# Designing a nanobody against a YdhG-like protein from Arenibacter

The surface this nanobody covers is a patch of beta strands bordered by loops and a stretch of helix, where aromatic side chains lie among acidic and basic ones. It belongs to the target, a YdhG-like domain-containing protein from Arenibacter.

Target sequence, which may be one domain of the protein: MELAGIQSGLQAILKAHVPPLRIRMHDASVMEFCGAKAALKGEGSAGGYYFASIVPKSKEVRLYFFPMDTHGQEFQRISASLRNCLKGKSCFRFKKWDAKLEKDIKAMVGKGVKLYQKANLI

Starting nanobody: QVQLVESGGGLVQAGDSLRLACAASGITFSKYYMGWFRQAPGKEREYIARIDRSGSSTYYADSVKGRYTISRDNAKNTAYLQMNSLKPEDTANYYCAANLVMRISDPNNDDNYWGQGTQVTVSS

A model of the two together, with the target as the first chain:
Amino acid sequence: MELAGIQSGLQAILKAHVPPLRIRMHDASVMEFCGAKAALKGEGSAGGYYFASIVPKSKEVRLYFFPMDTHGQEFQRISASLRNCLKGKSCFRFKKWDAKLEKDIKAMVGKGVKLYQKANLI
Amino acid sequence: QVQLVESGGGLVQAGDSLRLACAASGITFSKYYMGWFRQAPGKEREYIARIDRSGSSTYYADSVKGRYTISRDNAKNTAYLQMNSLKPEDTANYYCAANLVMRISDPNNDDNYWGQGTQVTVSS
């Protein structure tokens, strides 16, 4: 129940940015977002520049957020509650959901979209 | 129950070619990004190539670009690495990896499945 709500919340946040994003893959295991325009080359390429993936697991929901990897210095001031969910370069792992966390994620995702638009990646 | 099994390694001379295969079971192969890594003795594991789910888009590290080709056959649940113009510095254990997300190269990505590795040794 809580995990389905987390998944739905993340999906709504990312879908609000379609366009300039598009959904590249969606099934029970993953929802993947990339830029709507073609990507030419680089680590993020695969027909559109990679942005994020939502991956539900048995005990958590994972958000892979590529701007955290490519533009990490732009995200040094995200909230402590959000940063505590971060494992490695770009994988956030959520076991709970509240309005504060939702607001913080919305701001982070929106910033990522603006950064990628400015860089002409999406 | 997920298994990735590499094969095709061996001892070759500089300038030779080798083709590695990674046979997958226990997953819906066509949903996964596939990648190759290598690890030389005393060094960190190096990410060298990735292929998308359909095989239409690839990535290569600069160290192998132009010499290596990643491919896949989704009907056979197998990914391949063609290695040409081999050099002694290509000597390593070669590992395939599978991941639902494009970020197969993230070392903290618990969603990576790994093979056991296959040794490639290139003598001068």

Numbering runs sequentially along each chain, without an antibody scheme. Every structure and every effect on binding described here comes from computation, not from an experiment.

In the starting model, the binder's three variable loops all take part. In CDR1, K31 and Y33 meet the target's D27 and E32. In CDR2, R53 also pairs with target E32, while R50, S57 and Y59 engage the target loop from E43 to A46. CDR3 lies across target Y50, Y64 and F66, and its D110 and D111 reach the target's basic residues. This design is the first current lead, and each round mutates whichever design leads at that point.

## Round 1: Y33V+Y59N+D111P

What happens when Y33V+Y59N+D111P changes one residue in each binder loop? The variant comes out far behind in the prediction, and the starting design stays.

No reliable pose emerges, so only the old contacts can guide us. Binder Y33 hydrogen-bonds to target E32, Y59 rests against target E43, and D111 forms salt bridges with target K57 and R62. Removing the rings and the charge together plausibly costs too much.

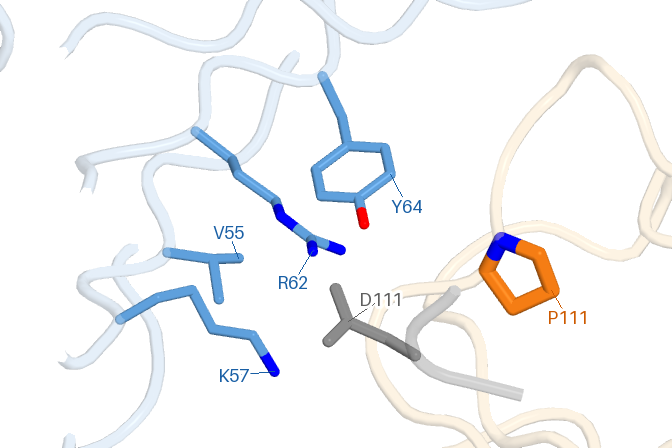
Close-up of D111P, with the old side chain gray, the new one orange and target V55, K57, R62 and Y64 blue. In every panel, a dashed line is a polar contact in that particular model; some don't hold up in repeat predictions, and the text doesn't count them.

## Round 2: Y33F+R103S

How does the binder fare with Y33F+R103S? The pair is expected to reduce affinity and is dropped.

Without its hydroxyl, binder F33 cannot hydrogen-bond to target E32 and only grazes it. In CDR3, S103 reaches target Y64 and hydrogen-bonds to S90, but gives up arginine's contact with target Y50 and F66 and its salt bridge to D69. Either mutation could be responsible.

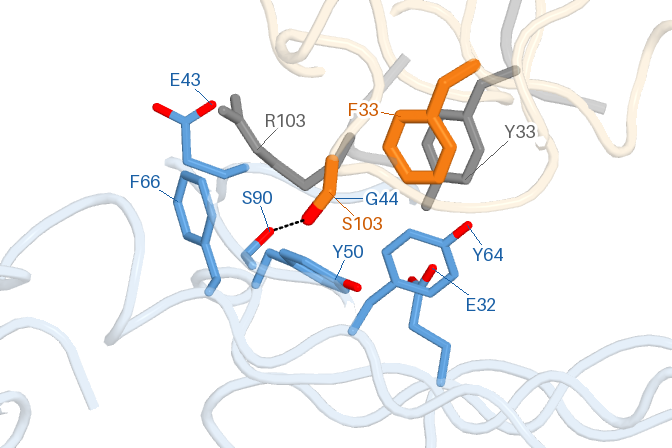
R103S and Y33F with target E32, Y50, Y64, F66 and S90.

## Round 3: M102F+R103E

What does M102F+R103E do in the middle of CDR3? It comes out ahead in the prediction and becomes the current lead.

Binder F102 lies against the target's Y50 and F66 rings, where methionine touched Y50 and the G44 to A46 stretch. Binder E103 hydrogen-bonds to target S90 and removes a positive charge from beside target K89, although it places a negative one near D69. Aromatic packing or the new polar arrangement may outweigh that repulsion, but this round cannot separate them.

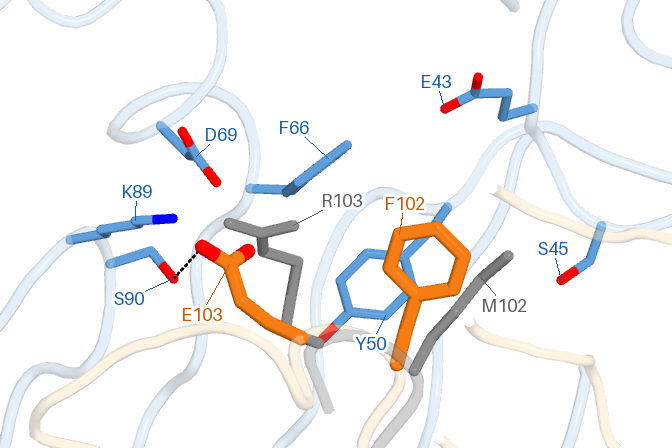
R103E and M102F with target Y50, F66, D69, K89 and S90.

## Round 4: E103Y

And if E103Y turns that glutamate into tyrosine? Predicted affinity falls sharply, so the current lead keeps E103.

The tyrosine touches target Y64, F66 and S90, but the hydrogen bond to S90 disappears, as does the one from binder D106 to the backbone of target K89. In this setting, the ring seems not to repay the polar contacts it displaces.

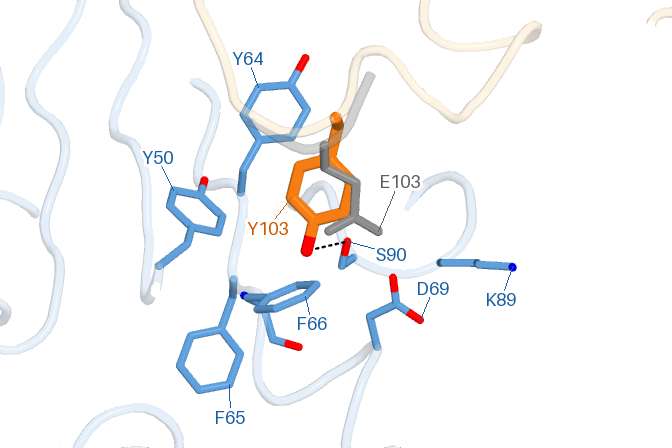
E103Y with target Y50, Y64, F66, D69, K89 and S90.

## Round 5: V101I+E103Y+S105R

How does the same tyrosine do as part of V101I+E103Y+S105R? This combination is expected to enhance affinity, and it takes over as the current lead.

Binder I101 extends to target V30 while keeping S53 and Y64. Y103 now also meets target Y50 and hydrogen-bonds to D69. R105, replacing a serine that only skimmed target K89, lies against F66 and forms salt bridges with target E43 and D69. Since tyrosine alone fares poorly, the turnaround depends on one or both of its companions: a mutation's value can change with its neighbours.

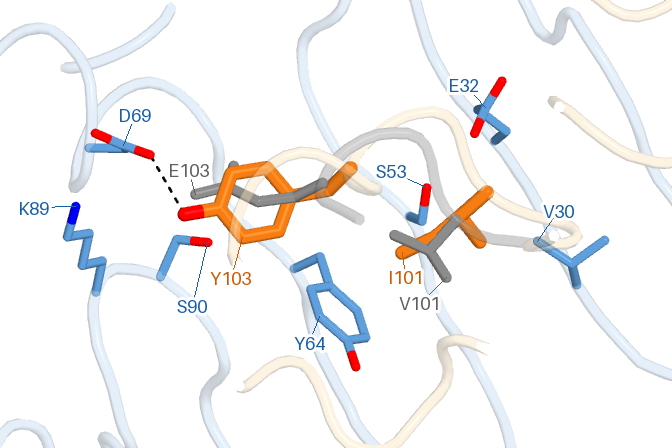
E103Y and V101I with target V30, S53, Y64, D69 and S90.

## Round 6: Y33H+Y103L+D111G

Where does Y33H+Y103L+D111G leave the design? It lands far behind in the prediction, and none of it is kept.

Each replaced side chain has a polar job. Binder H33 loses the hydrogen bond to target E32, L103 touches target Y50 and F66 but cannot bond to D69, and G111 has no charge to offer target K57 and R62. The penalty may be shared among these losses.

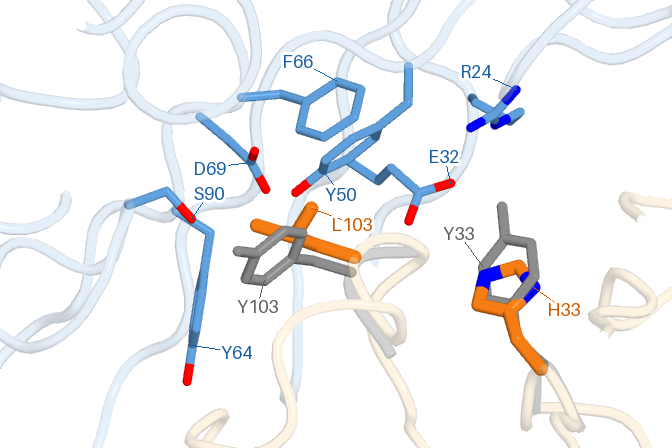
Y103L and Y33H with target E32, Y50, Y64, F66 and D69.

## Round 7: F102A+Y103D+D110N

What follows from F102A+Y103D+D110N, all in CDR3? A large drop in affinity is predicted, leaving the current lead in place.

Binder A102 still touches target Y50 but no longer spans the E43 to A46 loop. D103 brings a negative charge close to target E43 and D69, which probably repel it. Neutral N110 gives up the salt bridges that aspartate makes with target K87 and R93.

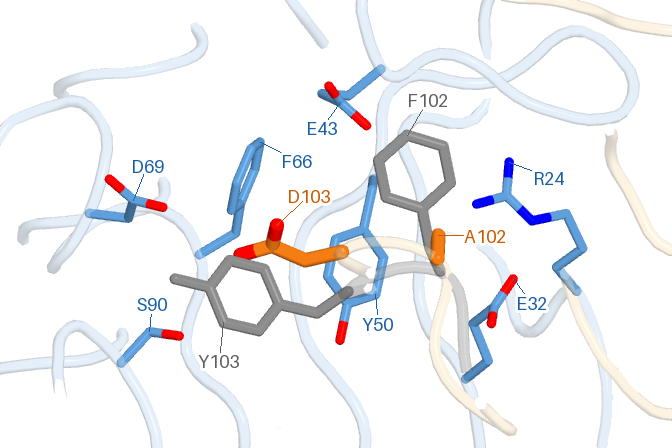
Y103D and F102A with target E43, Y50, F66 and D69.

## Round 8: R53E+Y59N

How does CDR2 respond to R53E+Y59N, which includes a charge reversal? The prediction puts this variant far behind, and it is set aside.

Binder E53 finds a salt bridge with target R24, but abandons arginine's bridge to E32 and its contact with M25. N59 hardly reaches target E43, where the tyrosine rested. A new salt bridge need not be a net gain when other contacts go with the exchange.

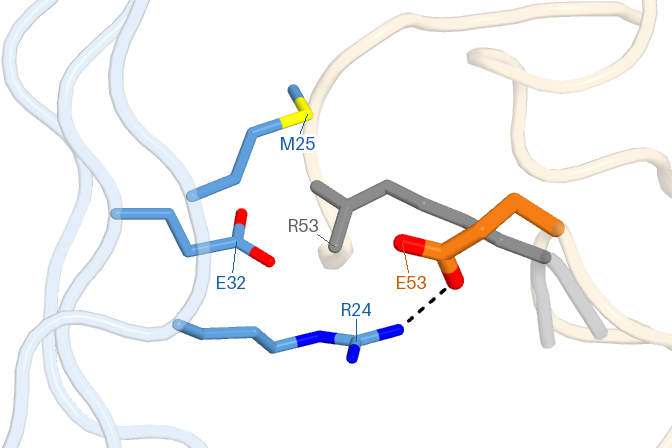
R53E with target R24, M25 and E32.

## Round 9: Y103L

What does Y103L do by itself? It is expected to reduce affinity greatly, so tyrosine stays.

Binder Y103 nestles among target Y50, Y64, F66, D69 and S90, whereas leucine holds no lasting contact here. Its neighbours slip too, with I101 leaving target V30 and F102 leaving target A46. This single mutation suggests that hydrophobicity is not enough, and that tyrosine's ring and hydroxyl help seat this version of CDR3.

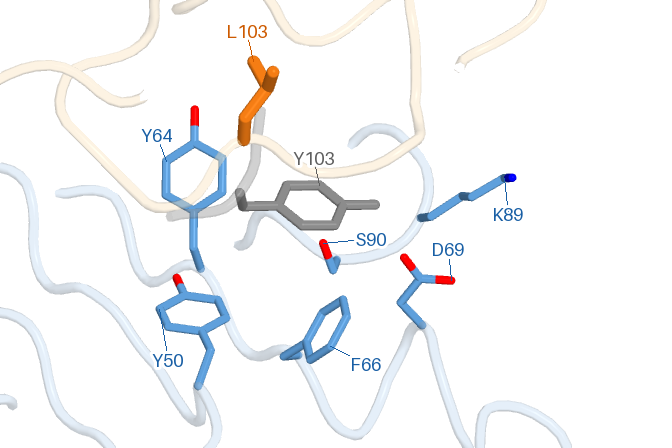
Y103L with target Y50, Y64, F66, D69 and S90.

## Round 10: R50G+D52G

What if R50G+D52G puts glycines into CDR2? The design comes out far behind in the prediction and is not carried forward.

Binder R50 hydrogen-bonds to the backbone of target E43 and S45, and glycine has no side chain to do so. Position 52 has no stable target contact before or after. Losing the arginine is the more visible cause, though the glycines may also loosen the loop.

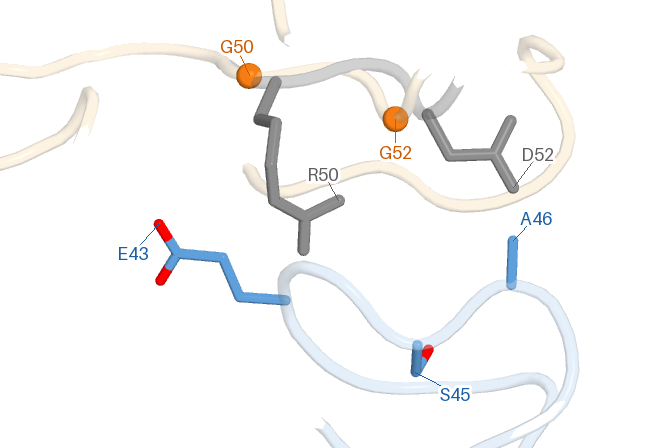
R50G and D52G with target E43, S45 and A46.

## Round 11: D52H+R53F

How do rings fare in that loop, with D52H+R53F? Expected affinity is much lower, and the current lead stands.

Binder F53 preserves the contact with target M25 but cannot form a salt bridge with E32, while H52 merely brushes target R24 and A46. As in round 8, this points toward a need for positive charge at binder position 53, although neither round changes it alone.

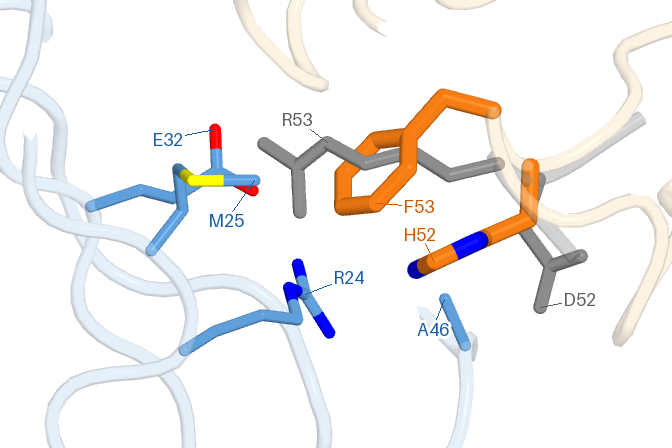
R53F and D52H with target R24, M25, E32 and A46.

## Round 12: Y33E+D52I+N109W

What is the effect of Y33E+D52I+N109W? It trails the current lead by a wide margin in the prediction and is discarded.

Binder E33 loses hold of target E32, as one might expect of two acids, and I52 finds no partner. In CDR3, W109 still leans on target Y64 but lacks asparagine's hydrogen bond to it. New contacts from binder L100 to target M25 and V30 apparently do not compensate.

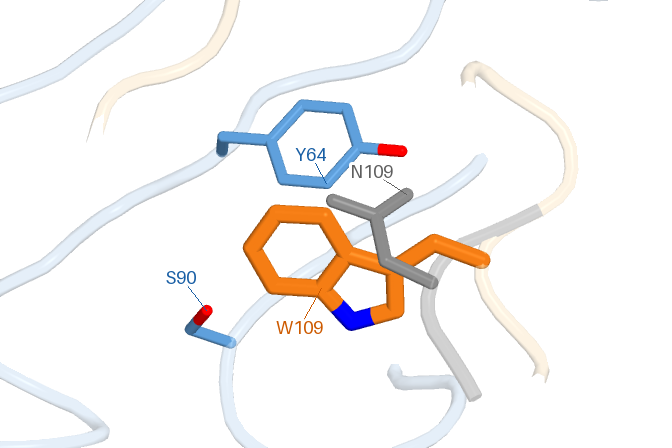
N109W with target Y64 and S90.

## Round 13: Y33R+R53N+Y59R

What comes of redistributing positive charge through Y33R+R53N+Y59R? The set is expected to reduce affinity steeply, so nothing changes hands.

Binder R33 and R59 form salt bridges with target E32 and E43, respectively. However, R33 also sits near the like-charged target R24, N53 falls out of contact, and binder R50 loses its bonds to the target backbone. Matching charges seems insufficient when the surrounding fit is disturbed.

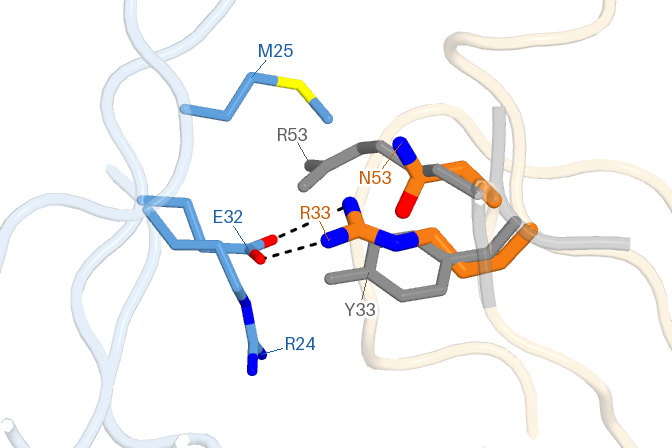
Y33R and R53N with target R24, M25 and E32.

## Round 14: R50T+S57L+Y103W

How does R50T+S57L+Y103W compare with the current lead? It comes out behind in the prediction and is not adopted.

Binder W103 stays among the target's aromatic residues and hydrogen-bonds to Y50 in place of D69. L57 touches target G44 and G47, while T50 lacks arginine's bonds to the target backbone. A retained ring at 103 may help explain why the setback is milder than in round 9, but its effect is not isolated.

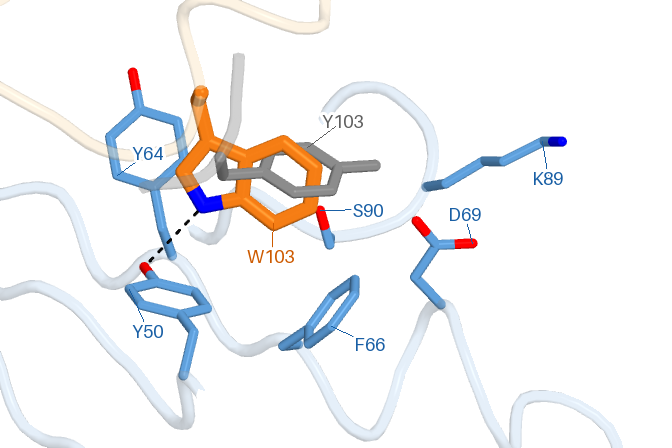
Y103W with target Y50, Y64, F66, D69 and S90.

## Round 15: Y103S+N109Y+D111Q

What happens when Y103S+N109Y+D111Q places the tyrosine farther along CDR3? Modelled affinity drops heavily, and the current lead is retained.

Binder Y109 touches target Y64 and hydrogen-bonds to S90, but S103 and Q111 hold nothing consistently. The bond to target D69 and the salt bridges to K57 and R62 are gone. The nanobody also shifts on the target, which suggests that the replaced residues help anchor it.

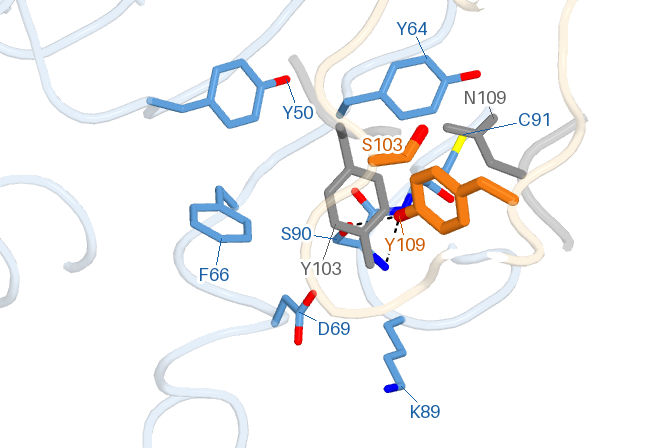
Y103S and N109Y with target Y50, Y64, F66, D69 and S90.

## Round 16: Y33M+F102Y

Which way does Y33M+F102Y move the design? It falls behind in the prediction, so neither mutation is kept.

Binder M33 no longer engages target E32. Y102 keeps its backbone hydrogen bond to that residue and touches target R24 and Y50, but leaves the E43 to A46 loop. Binder R50 and S57 lose their contacts there too, so a looser hold on that loop may contribute.

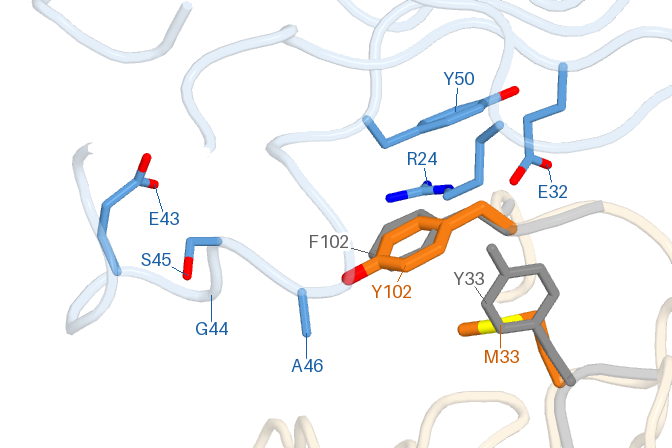
F102Y and Y33M with target R24, E32, E43 to A46 and Y50.

## Round 17: I101V+R105G

What do the smaller side chains of I101V+R105G bring? They are expected to reduce affinity by a large amount, and I101 and R105 remain.

Binder V101 no longer reaches target V30, and G105 surrenders the salt bridges to target E43 and D69 along with the contact to F66. This echoes round 4, where Y103 also lacks these companions. Arginine's loss looks the larger chemically, but the two positions again change together.

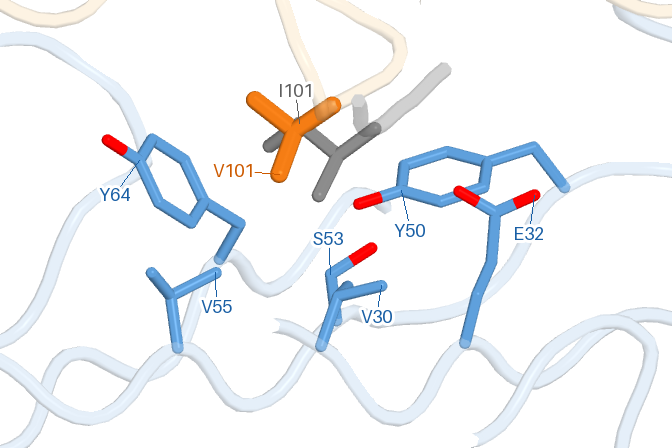
I101V with target V30, S53, V55 and Y64.

## Round 18: S57Y

What does S57Y do in CDR2? It comes out ahead in the prediction and becomes the current lead.

Binder S57 touches target A46, and tyrosine keeps that contact while extending over G47. Glycine leaves the backbone exposed, offering a surface on which a flat ring can lie. The gain belongs to this mutation alone, and broader coverage of the loop is a likely reason.

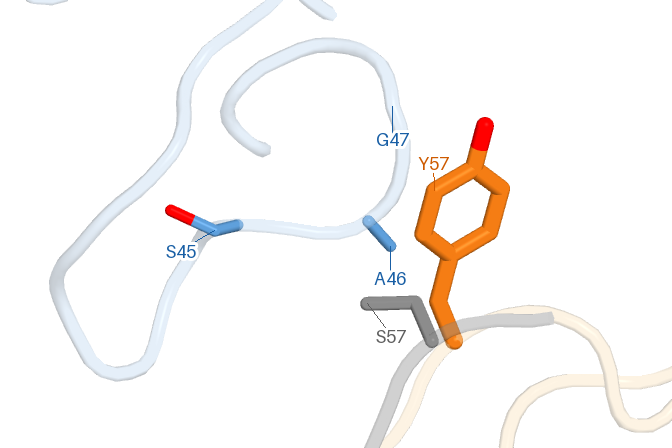
S57Y with target S45, A46 and G47.

## The resulting design

The best design overall is that of round 18. It carries S57Y+V101I+M102F+R103Y+S105R relative to the start, comes out far ahead of it in the prediction, and has a confidently modelled interface.

Final sequence: QVQLVESGGGLVQAGDSLRLACAASGITFSKYYMGWFRQAPGKEREYIARIDRSGSYTYYADSVKGRYTISRDNAKNTAYLQMNSLKPEDTANYYCAANLIFYIRDPNNDDNYWGQGTQVTVSS

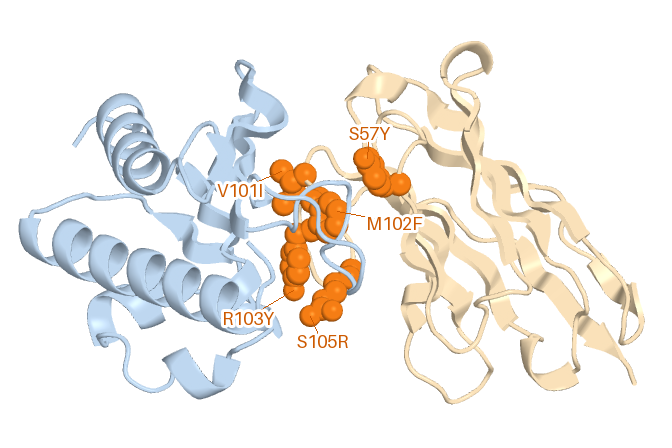
The whole final complex, with the target pale blue, the binder pale orange and the side chains that differ from the start as orange spheres.

## What this target wants from a binder

The predictions favor a CDR3 that covers the target's Y50, Y64 and F66 while satisfying the charges around them. That means isoleucine at binder position 101, phenylalanine at 102, tyrosine at 103 to bond with target D69, and arginine at 105 between target E43 and D69. Tyrosine 103 is favored in the company of I101 and R105, and not without them. Farther along, the favored designs keep N109 bonded to target Y64, and acids at 110 and 111 facing target R93, K57 and R62.

In the other binder loops, the predictions favor Y33 and R53 as partners for target E32, with R50 bonding to the backbone of the target's E43 loop and tyrosines at 57 and 59 lying against it. Only positions 57 and 103 are tested singly, so the other preferences are inferred from combinations.

The predictions argue against leucine or serine at 103, and against combinations that strip the charge from 50, 53, 105, 110 or 111 or replace Y33. They also give reason to avoid gaining a new salt bridge at the expense of existing packing and hydrogen bonds.